Client: What is the target, and where does the antibody sit?

Consultant: It is a DUF4177 domain-containing protein from an Anaerolineae bacterium, possibly just one domain of it. The site spans a helix and neighbouring strands and loops.

Client: The target sequence is: MMKAHFHVPYSPEQPTVEHVESPIIYQREPLIWRYKLLTRDLDKHDTPPSEAELNELGAEGWEIAGIVAHGSRVYVYLKRVVS

The starting antibody Fv is: VH: DVQLQESGPSLVKPSQTLSLTCSVTGDSIRGGAWSWIRKFPGNRLEYMGYVYEGNGTNYNPSLKSRISITRDTSKNQYYLDLNSVTTEDTATYYCANTFLEYWGQGTLVTVSA VL: DIVLTQSPATLSVTPGNSVSLSCRASQSINEDLHWYQQKSHESPRLLIKYASYRHSGIPSRFRGRGRGTRFRLSINSVETEDFGMYFCQQDKTKPWTFGGGTKLEIK

Predicted structure:
Amino acid sequence: MMKAHFHVPYSPEQPTVEHVESPIIYQREPLIWRYKLLTRDLDKHDTPPSEAELNELGAEGWEIAGIVAHGSRVYVYLKRVVS
Amino acid sequence: DVQLQESGPSLVKPSQTLSLTCSVTGDSIRGGAWSWIRKFPGNRLEYMGYVYEGNGTNYNPSLKSRISITRDTSKNQYYLDLNSVTTEDTATYYCANTFLEYWGQGTLVTVSA
Amino acid sequence: DIVLTQSPATLSVTPGNSVSLSCRASQSINEDLHWYQQKSHESPRLLIKYASYRHSGIPSRFRGRGRGTRFRLSINSVETEDFGMYFCQQDKTKPWTFGGGTKLEIK
């Protein structure tokens, strides 16, 4: 979703405000990722995902995490934040 | 905070077009996918479709020839048009954000002569 | 279309007791199943995403589990505010679909 959608600056634990009755500590929740794998076989006249296909996946929150080609196959790994 | 609000008529005659507006505050509709969902009498929910960047859409095939979802980013609004309605389209219509986390309050639309 | 079958249709419970609601998919949806609560005259409220991850602000008495075709939502020590409808929803395969719902009501 957003860079920093992890909301606040990463804040290691610390006392934040000296001499206040309780410190305010701002912590990001850890990011939890889900992954999607698209496999395309170029020997079967498949193509890598089109721009249109990627834009639809992007609208659903998916981001490319990596691309691997081995032999005639292309593996596209996408990720999306759960939280 | 993201808020969504449906608006439009509550009564539509058969064969007409059902037209609804979703007004969004607290986030821009320029990014992400923006959805319409409906709940029929008897508590059955149906995901209708979404609109996204570049006038991209994805529609439930059960509605494909009748549904149109569009947007106006300058007003931060998006719209549902459902053509040729019948009494079977009587439902509460909801708009919702990409991840179905934020929903409008819902608007009941009755299709009746 | 992937059919999500929820059972039981109605579940009566005395506050303080625990319950478990079932959602079964007609084919594998991995962990792409989400749970919603809807009380009378309210919009659906997201409870659990991806089978087991509680959405922000959801009390820990709500717990989800499952993978593939069988999923459960557990509510430990039901509170009076928990009564209403519960729906499962999948987004693995388009069109995205909802279950028929389970009504949780006071015994």

Consultant: H: and L: mark heavy and light chain residues, numbered sequentially along each chain; target residues have no prefix. All structures, and all calls on whether binding rises, falls or holds, are computed rather than measured. Each candidate is compared with the baseline, the best design so far.

Client: What's the verdict on A to Q at position H:33 with K to G at L:49? H:A33, in CDR-H1, touches A59 and shares a backbone hydrogen bond with it; framework residue L:K49 rests against V82.

Consultant: Unfavourable, with much weaker predicted binding. No reliable pose emerges. Glutamine may crowd the helix, or glycine may loosen the framework.

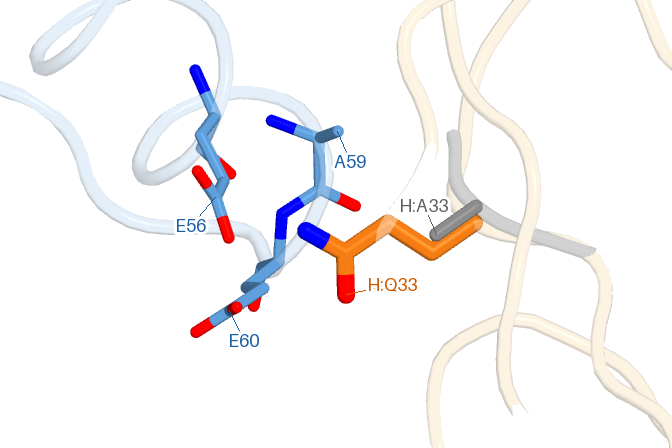
A to Q at H:33, overlaid on the baseline pose near E56, A59 and E60, with the old side chain gray, the new orange and target residues blue. Here and below, any dashes link polar atoms that lie close in one sampled model; some don't hold up in repeat predictions, and the text doesn't count them.

Client: Do D to L at L:32 and K to Y at L:92 give better affinity? L:D32, in CDR-L1, forms a salt bridge with R34; L:K92, in CDR-L3, has no consistent contact.

Consultant: Yes, better predicted affinity, so both enter the baseline. L:L32 gives up the salt bridge and leans on W62, while L:Y92 lies against K36 and makes a backbone hydrogen bond with it. Elsewhere, L:Y53 gains a hydrogen bond to R34 and H:Y50 loses one to E56. Added nonpolar contact probably helps, as may removing a positive charge near K36, but the credit cannot be divided.

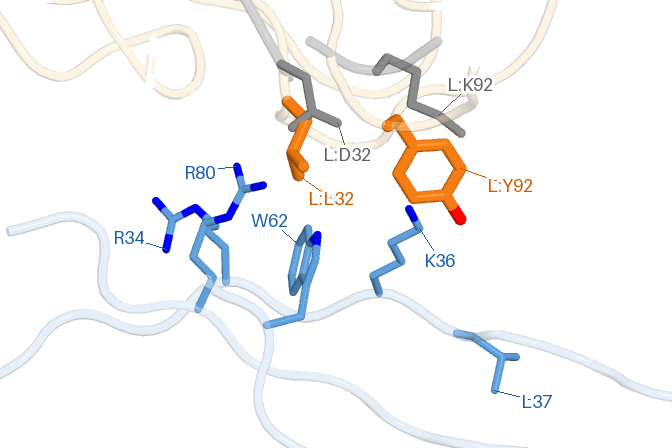
D to L at L:32 and K to Y at L:92, with R34, K36 and W62.

Client: Does A to W at H:33 with Y to R at H:50 outperform the baseline? H:A33 touches A59; H:Y50, in CDR-H2, covers E56 and E60 and hydrogen-bonds to E60.

Consultant: No, it is predicted to underperform badly, with no dependable placement. Arginine looks suited to glutamates, but a flat ring may fit better, and tryptophan may be too bulky beside A59.

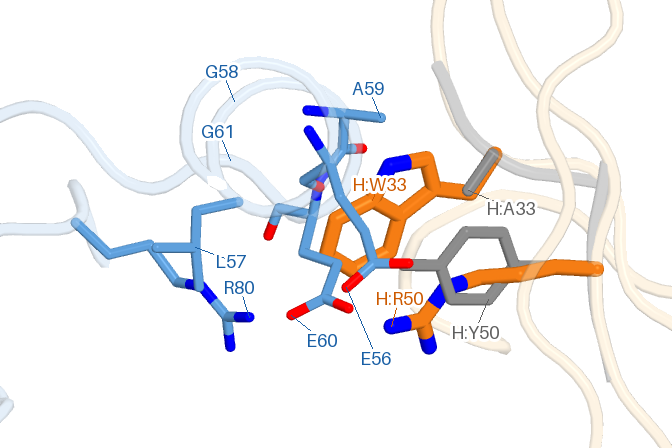
A to W at H:33 and Y to R at H:50, overlaid on the baseline pose near E56, A59 and E60.

Client: What about Y to F at H:50 with K to Q at L:94? The tyrosine sits on E56 and E60, and L:K94, in CDR-L3, forms salt bridges with both.

Consultant: Unfavourable: modelled binding drops sharply, and the pose is uncertain. Phenylalanine lacks the hydroxyl that bonds to E60, and glutamine lacks the charge for salt bridges. Either loss could matter.

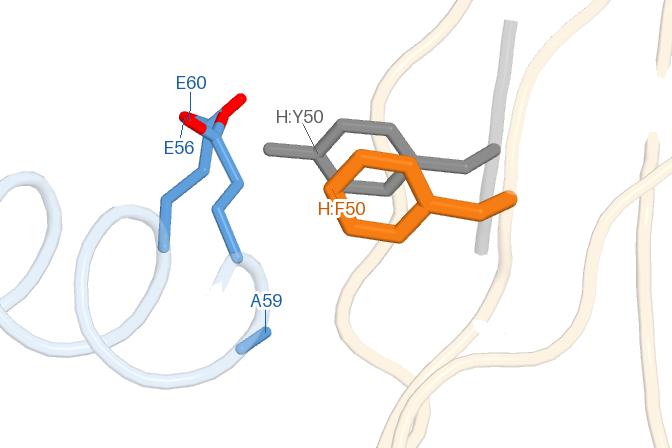
Y to F at H:50, with E56, A59 and E60.

Client: Is affinity better with Y to F at H:50 and N to W at L:30? H:Y50 has those same glutamate contacts; L:N30, in CDR-L1, only grazes Y35.

Consultant: Yes, computed affinity improves, and both are carried forward. H:F50 still covers the glutamates without the hydrogen bond, and L:W30 spreads across Y35, K36, L37 and Y77. L:Y92 also gains a hydrogen bond to the L37 backbone, and H:Y52 one to E56. The broad tryptophan ring plausibly buries surface that asparagine leaves open. Since H:F50 is tolerated here, losing L:K94 becomes the likelier problem in the previous candidate.

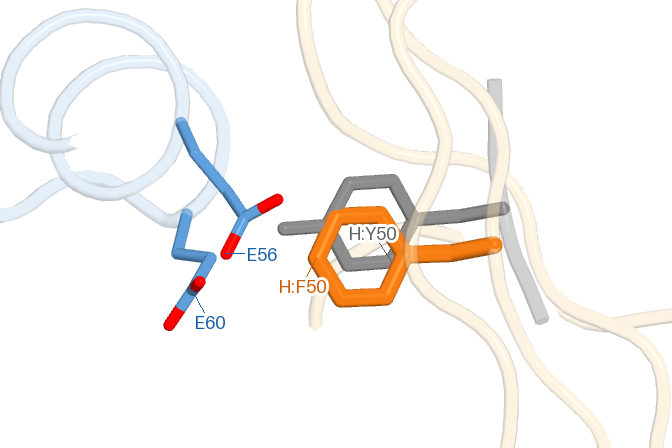
Y to F at H:50, with E56 and E60.

Client: Does L to V at L:32 with Y to R at L:53 beat that baseline? L:L32 now touches K36 and W62. L:Y53, in CDR-L2, lies against I32, R34 and V82 and hydrogen-bonds to R34.

Consultant: No, it falls far behind in the predictions, without a convincing pose. Valine may be too short to reach W62, and arginine could repel R34.

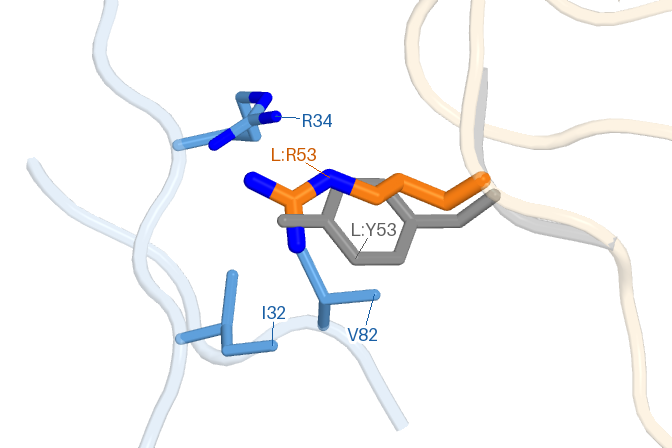
Y to R at L:53, overlaid on the baseline pose near I32, R34 and V82.

Client: What's the verdict on F to D at H:50 with Y to G at L:92? H:F50 covers E56 and E60; L:Y92 engages K36 and the L37 backbone.

Consultant: Unfavourable, with far weaker binding expected. The complex cannot be placed reliably. Aspartate would bring negative charge to the glutamates, while glycine removes a ring and may make the loop floppier.

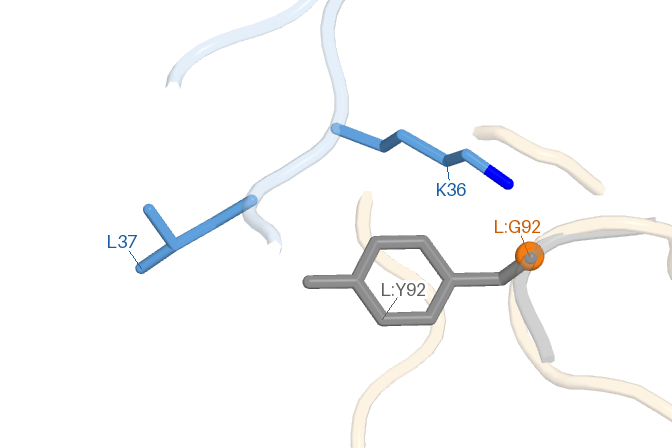
Y to G at L:92, overlaid on the baseline pose near K36 and L37.

Client: Do G to Y at H:31 and F to V at H:50 raise affinity? H:G31, in CDR-H1, has no regular target contact; H:F50 rests on the glutamates.

Consultant: No, predicted affinity is much poorer, and no clear pose appears. Valine probably covers less of the helix. Contacts say nothing about H:31, though replacing glycine can strain a loop.

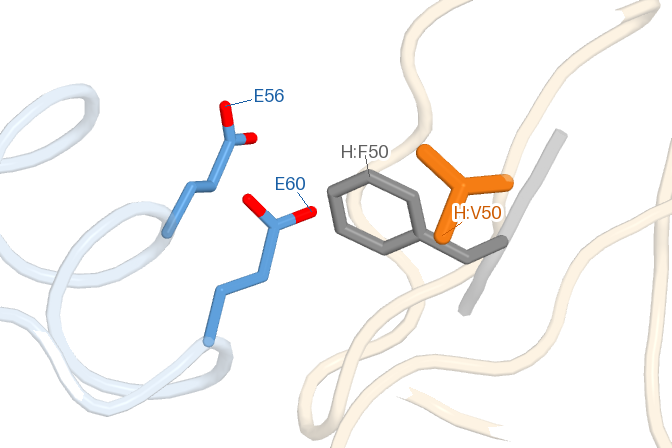
F to V at H:50, with E56 and E60.

Client: Does F to L at H:99 with Y to T at L:53 outperform the baseline? H:F99, in CDR-H3, lies against R80; L:Y53 meets I32, R34 and V82.

Consultant: No, it underperforms by a wide computed margin, with an unresolved pose. Both substitutions replace rings with smaller side chains, so either could leave a gap.

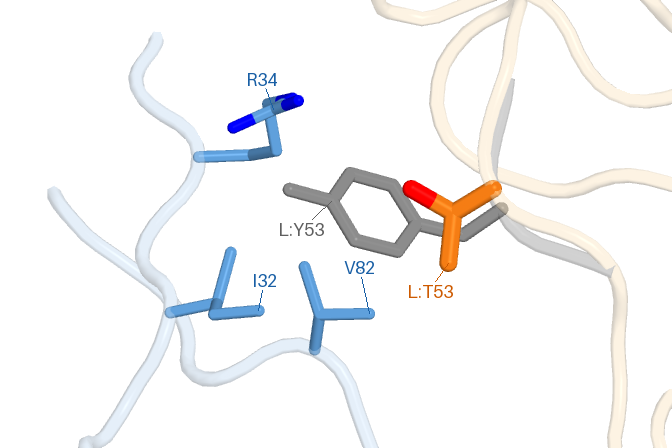
Y to T at L:53, overlaid on the baseline pose near I32, R34 and V82.

Client: And F to L at H:99 with Y to F at L:53, starting from the same contacts?

Consultant: Favourable: predicted binding improves, and both join the baseline. H:L99 still meets R80, and L:F53 keeps I32, R34 and V82, though the hydrogen bonds from L:53 to R34 and H:Y52 to E56 disappear. Only L:53 differs from the previous candidate, which suggests its ring matters more than a hydroxyl. The contacts don't explain the gain over the old baseline.

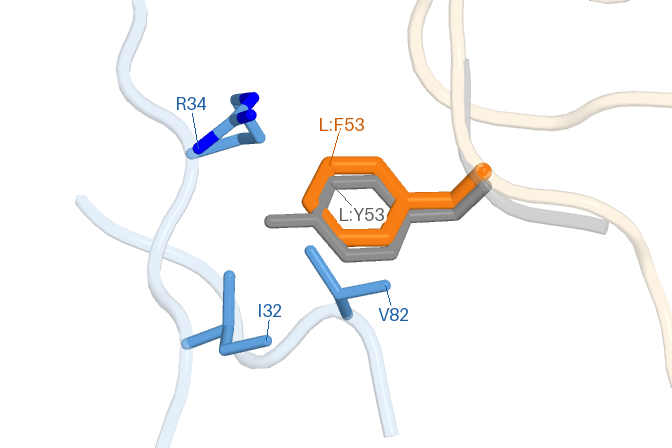
Y to F at L:53, with I32, R34 and V82.

Client: Is affinity higher with L to M at L:32 and Y to S at L:50? L:L32 touches K36 and W62. L:Y50, in CDR-L2, contacts R34, R80 and V82 and hydrogen-bonds to R80.

Consultant: No, modelled affinity is far lower. L:M32 touches R34 instead, L:S50 keeps only V82, bonding to its backbone, and L:W30 slips off Y35 and K36 toward R34. Losing the tyrosine's bulk or the leucine's shape seems to shift the interface.

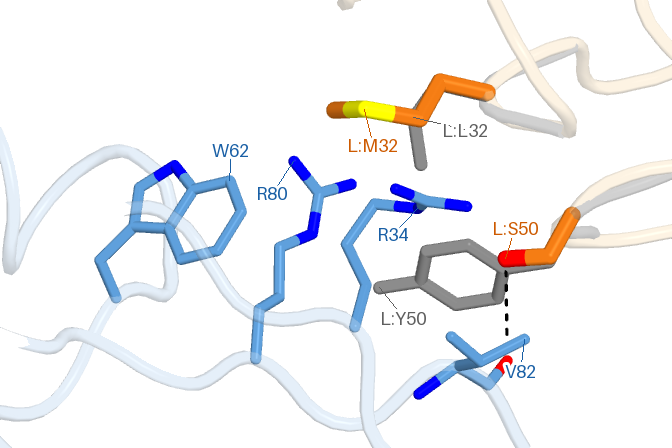
Y to S at L:50 and L to M at L:32, with the baseline overlaid on the new pose near R34, W62, R80 and V82.

Client: Does Y to K at H:52 with Y to D at L:92 come out ahead? H:Y52, in CDR-H2, rests on E56 and A59; L:Y92 holds K36 and L37.

Consultant: No, it is predicted to trail far behind, lacking a trustworthy pose. The new charges look complementary to E56 and K36, but exposed ion pairs may not repay the loss of ring packing.

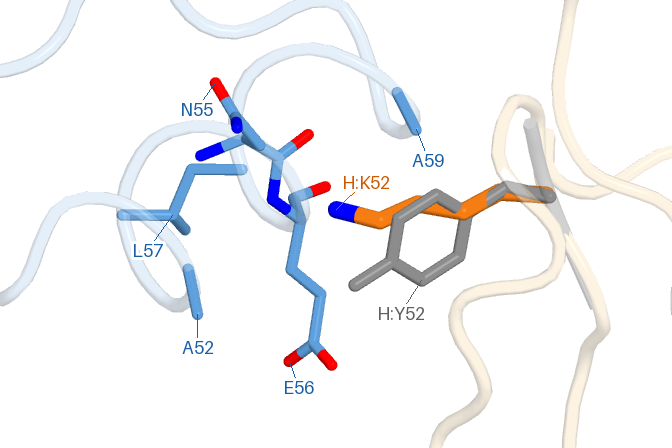
Y to K at H:52, overlaid on the baseline pose near N55, E56 and A59.

Client: What's the verdict on A to W at H:33 with W to E at L:30? H:A33 touches A59; L:W30 spans Y35, K36, L37 and Y77.

Consultant: Unfavourable: expected binding is much weaker, with no settled pose. Glutamate probably suits that largely nonpolar patch poorly. Crowding at H:33 is again possible, though never tested alone.

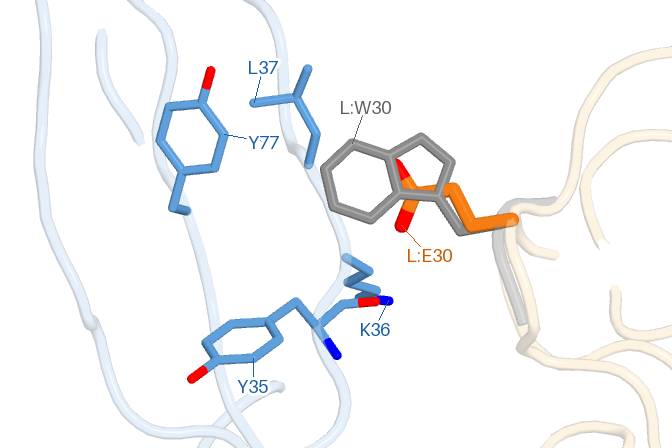
W to E at L:30, overlaid on the baseline pose near Y35, K36, L37 and Y77.

Client: Do L to T at H:99 and Y back to K at L:92 improve affinity? H:L99 contacts R80; L:Y92 contacts K36 and L37.

Consultant: No, computed affinity is much worse, and the placement is doubtful. Lysine may be repelled by K36, and the smaller, polar threonine may cover R80 less well.

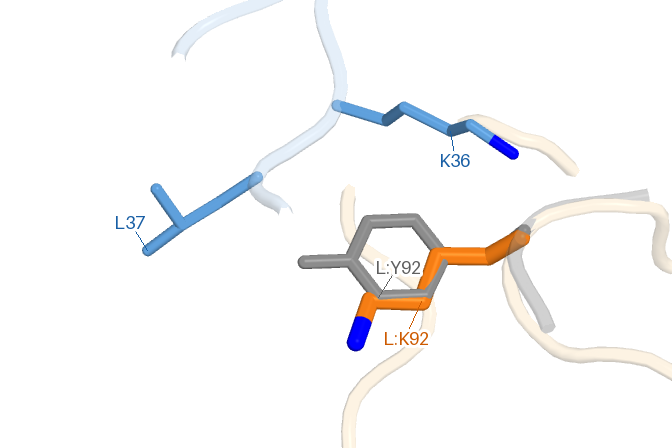
Y to K at L:92, overlaid on the baseline pose near K36 and L37.

Client: Does Y to L at L:50 with Y to F at L:92 outperform the baseline? L:Y50 meets R34, R80 and V82; L:Y92 meets K36 and L37.

Consultant: No, it is predicted to underperform heavily, with no credible pose. Leucine loses both the ring and the hydrogen bond to R80. Phenylalanine keeps its ring, but the hydroxyl at L:92 may matter too.

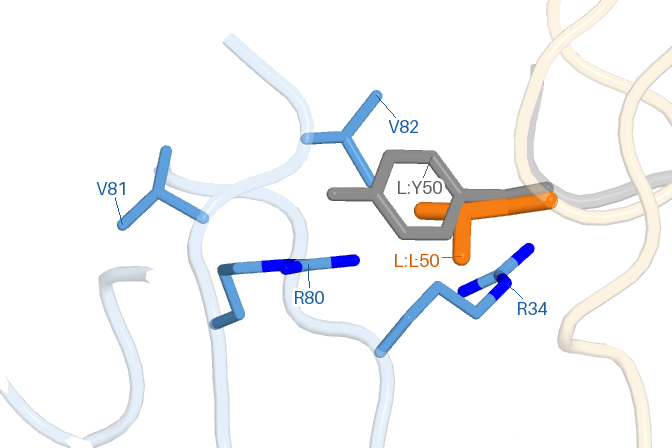
Y to L at L:50, overlaid on the baseline pose near R34, R80 and V82.

Client: What about L to I at H:99 with K to R at L:94? H:L99 touches R80; L:K94 pairs with E56 and E60.

Consultant: Unfavourable, with a large predicted loss and no firm pose. Both substitutions are conservative, and the contacts offer no explanation. Isoleucine's earlier branch or arginine's larger tip might fit poorly.

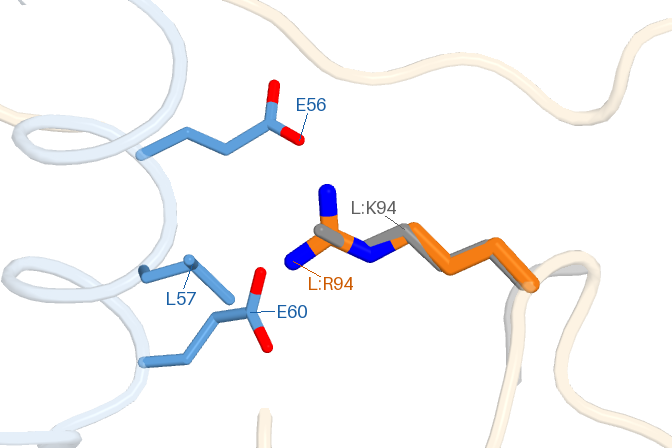
K to R at L:94, overlaid on the baseline pose near E56 and E60.

Client: Which design is best overall?

Consultant: The one carrying H:F50, H:L99, L:W30, L:L32, L:F53 and L:Y92. It is predicted to bind far better than the start, with moderate confidence in its interface.

Its sequence is: VH: DVQLQESGPSLVKPSQTLSLTCSVTGDSIRGGAWSWIRKFPGNRLEYMGFVYEGNGTNYNPSLKSRISITRDTSKNQYYLDLNSVTTEDTATYYCANTLLEYWGQGTLVTVSA VL: DIVLTQSPATLSVTPGNSVSLSCRASQSIWELLHWYQQKSHESPRLLIKYASFRHSGIPSRFRGRGRGTRFRLSINSVETEDFGMYFCQQDYTKPWTFGGGTKLEIK

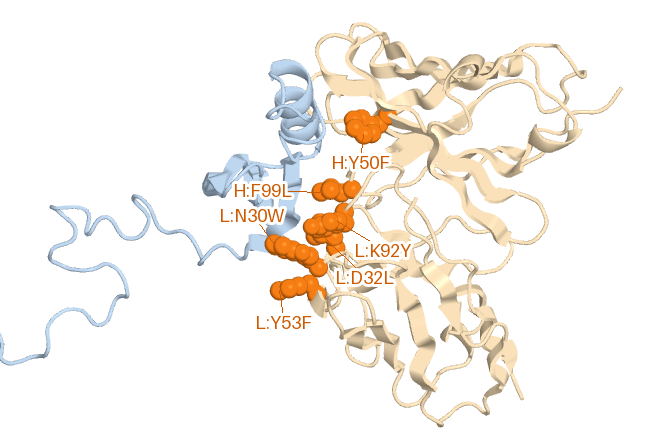
The final complex, with the target pale blue, the binder pale orange and side chains that differ from the start as orange spheres.

Client: So what does this target want from a binder?

Consultant: The predictions favor broad packing around retained salt bridges. On the strand and loop side, that means tryptophan at L:30 over Y35, K36, L37 and Y77, leucine at L:32 against W62, and tyrosine at L:92 beside K36. It also means tyrosine at L:50 and leucine or phenylalanine at H:99 against R80, and an aromatic ring at L:53 over I32, R34 and V82. L:E31 and L:D91, never varied, pair with R34 and R80.

On the helix, they favor rings at H:50 and H:52, lysine at L:94 for E56 and E60, and small alanine at H:33 beside A59. Avoid swapping these rings for short or charged side chains, placing like charges together, or assuming conservative substitutions are safe. Because substitutions come in pairs, most single-position preferences remain inferences.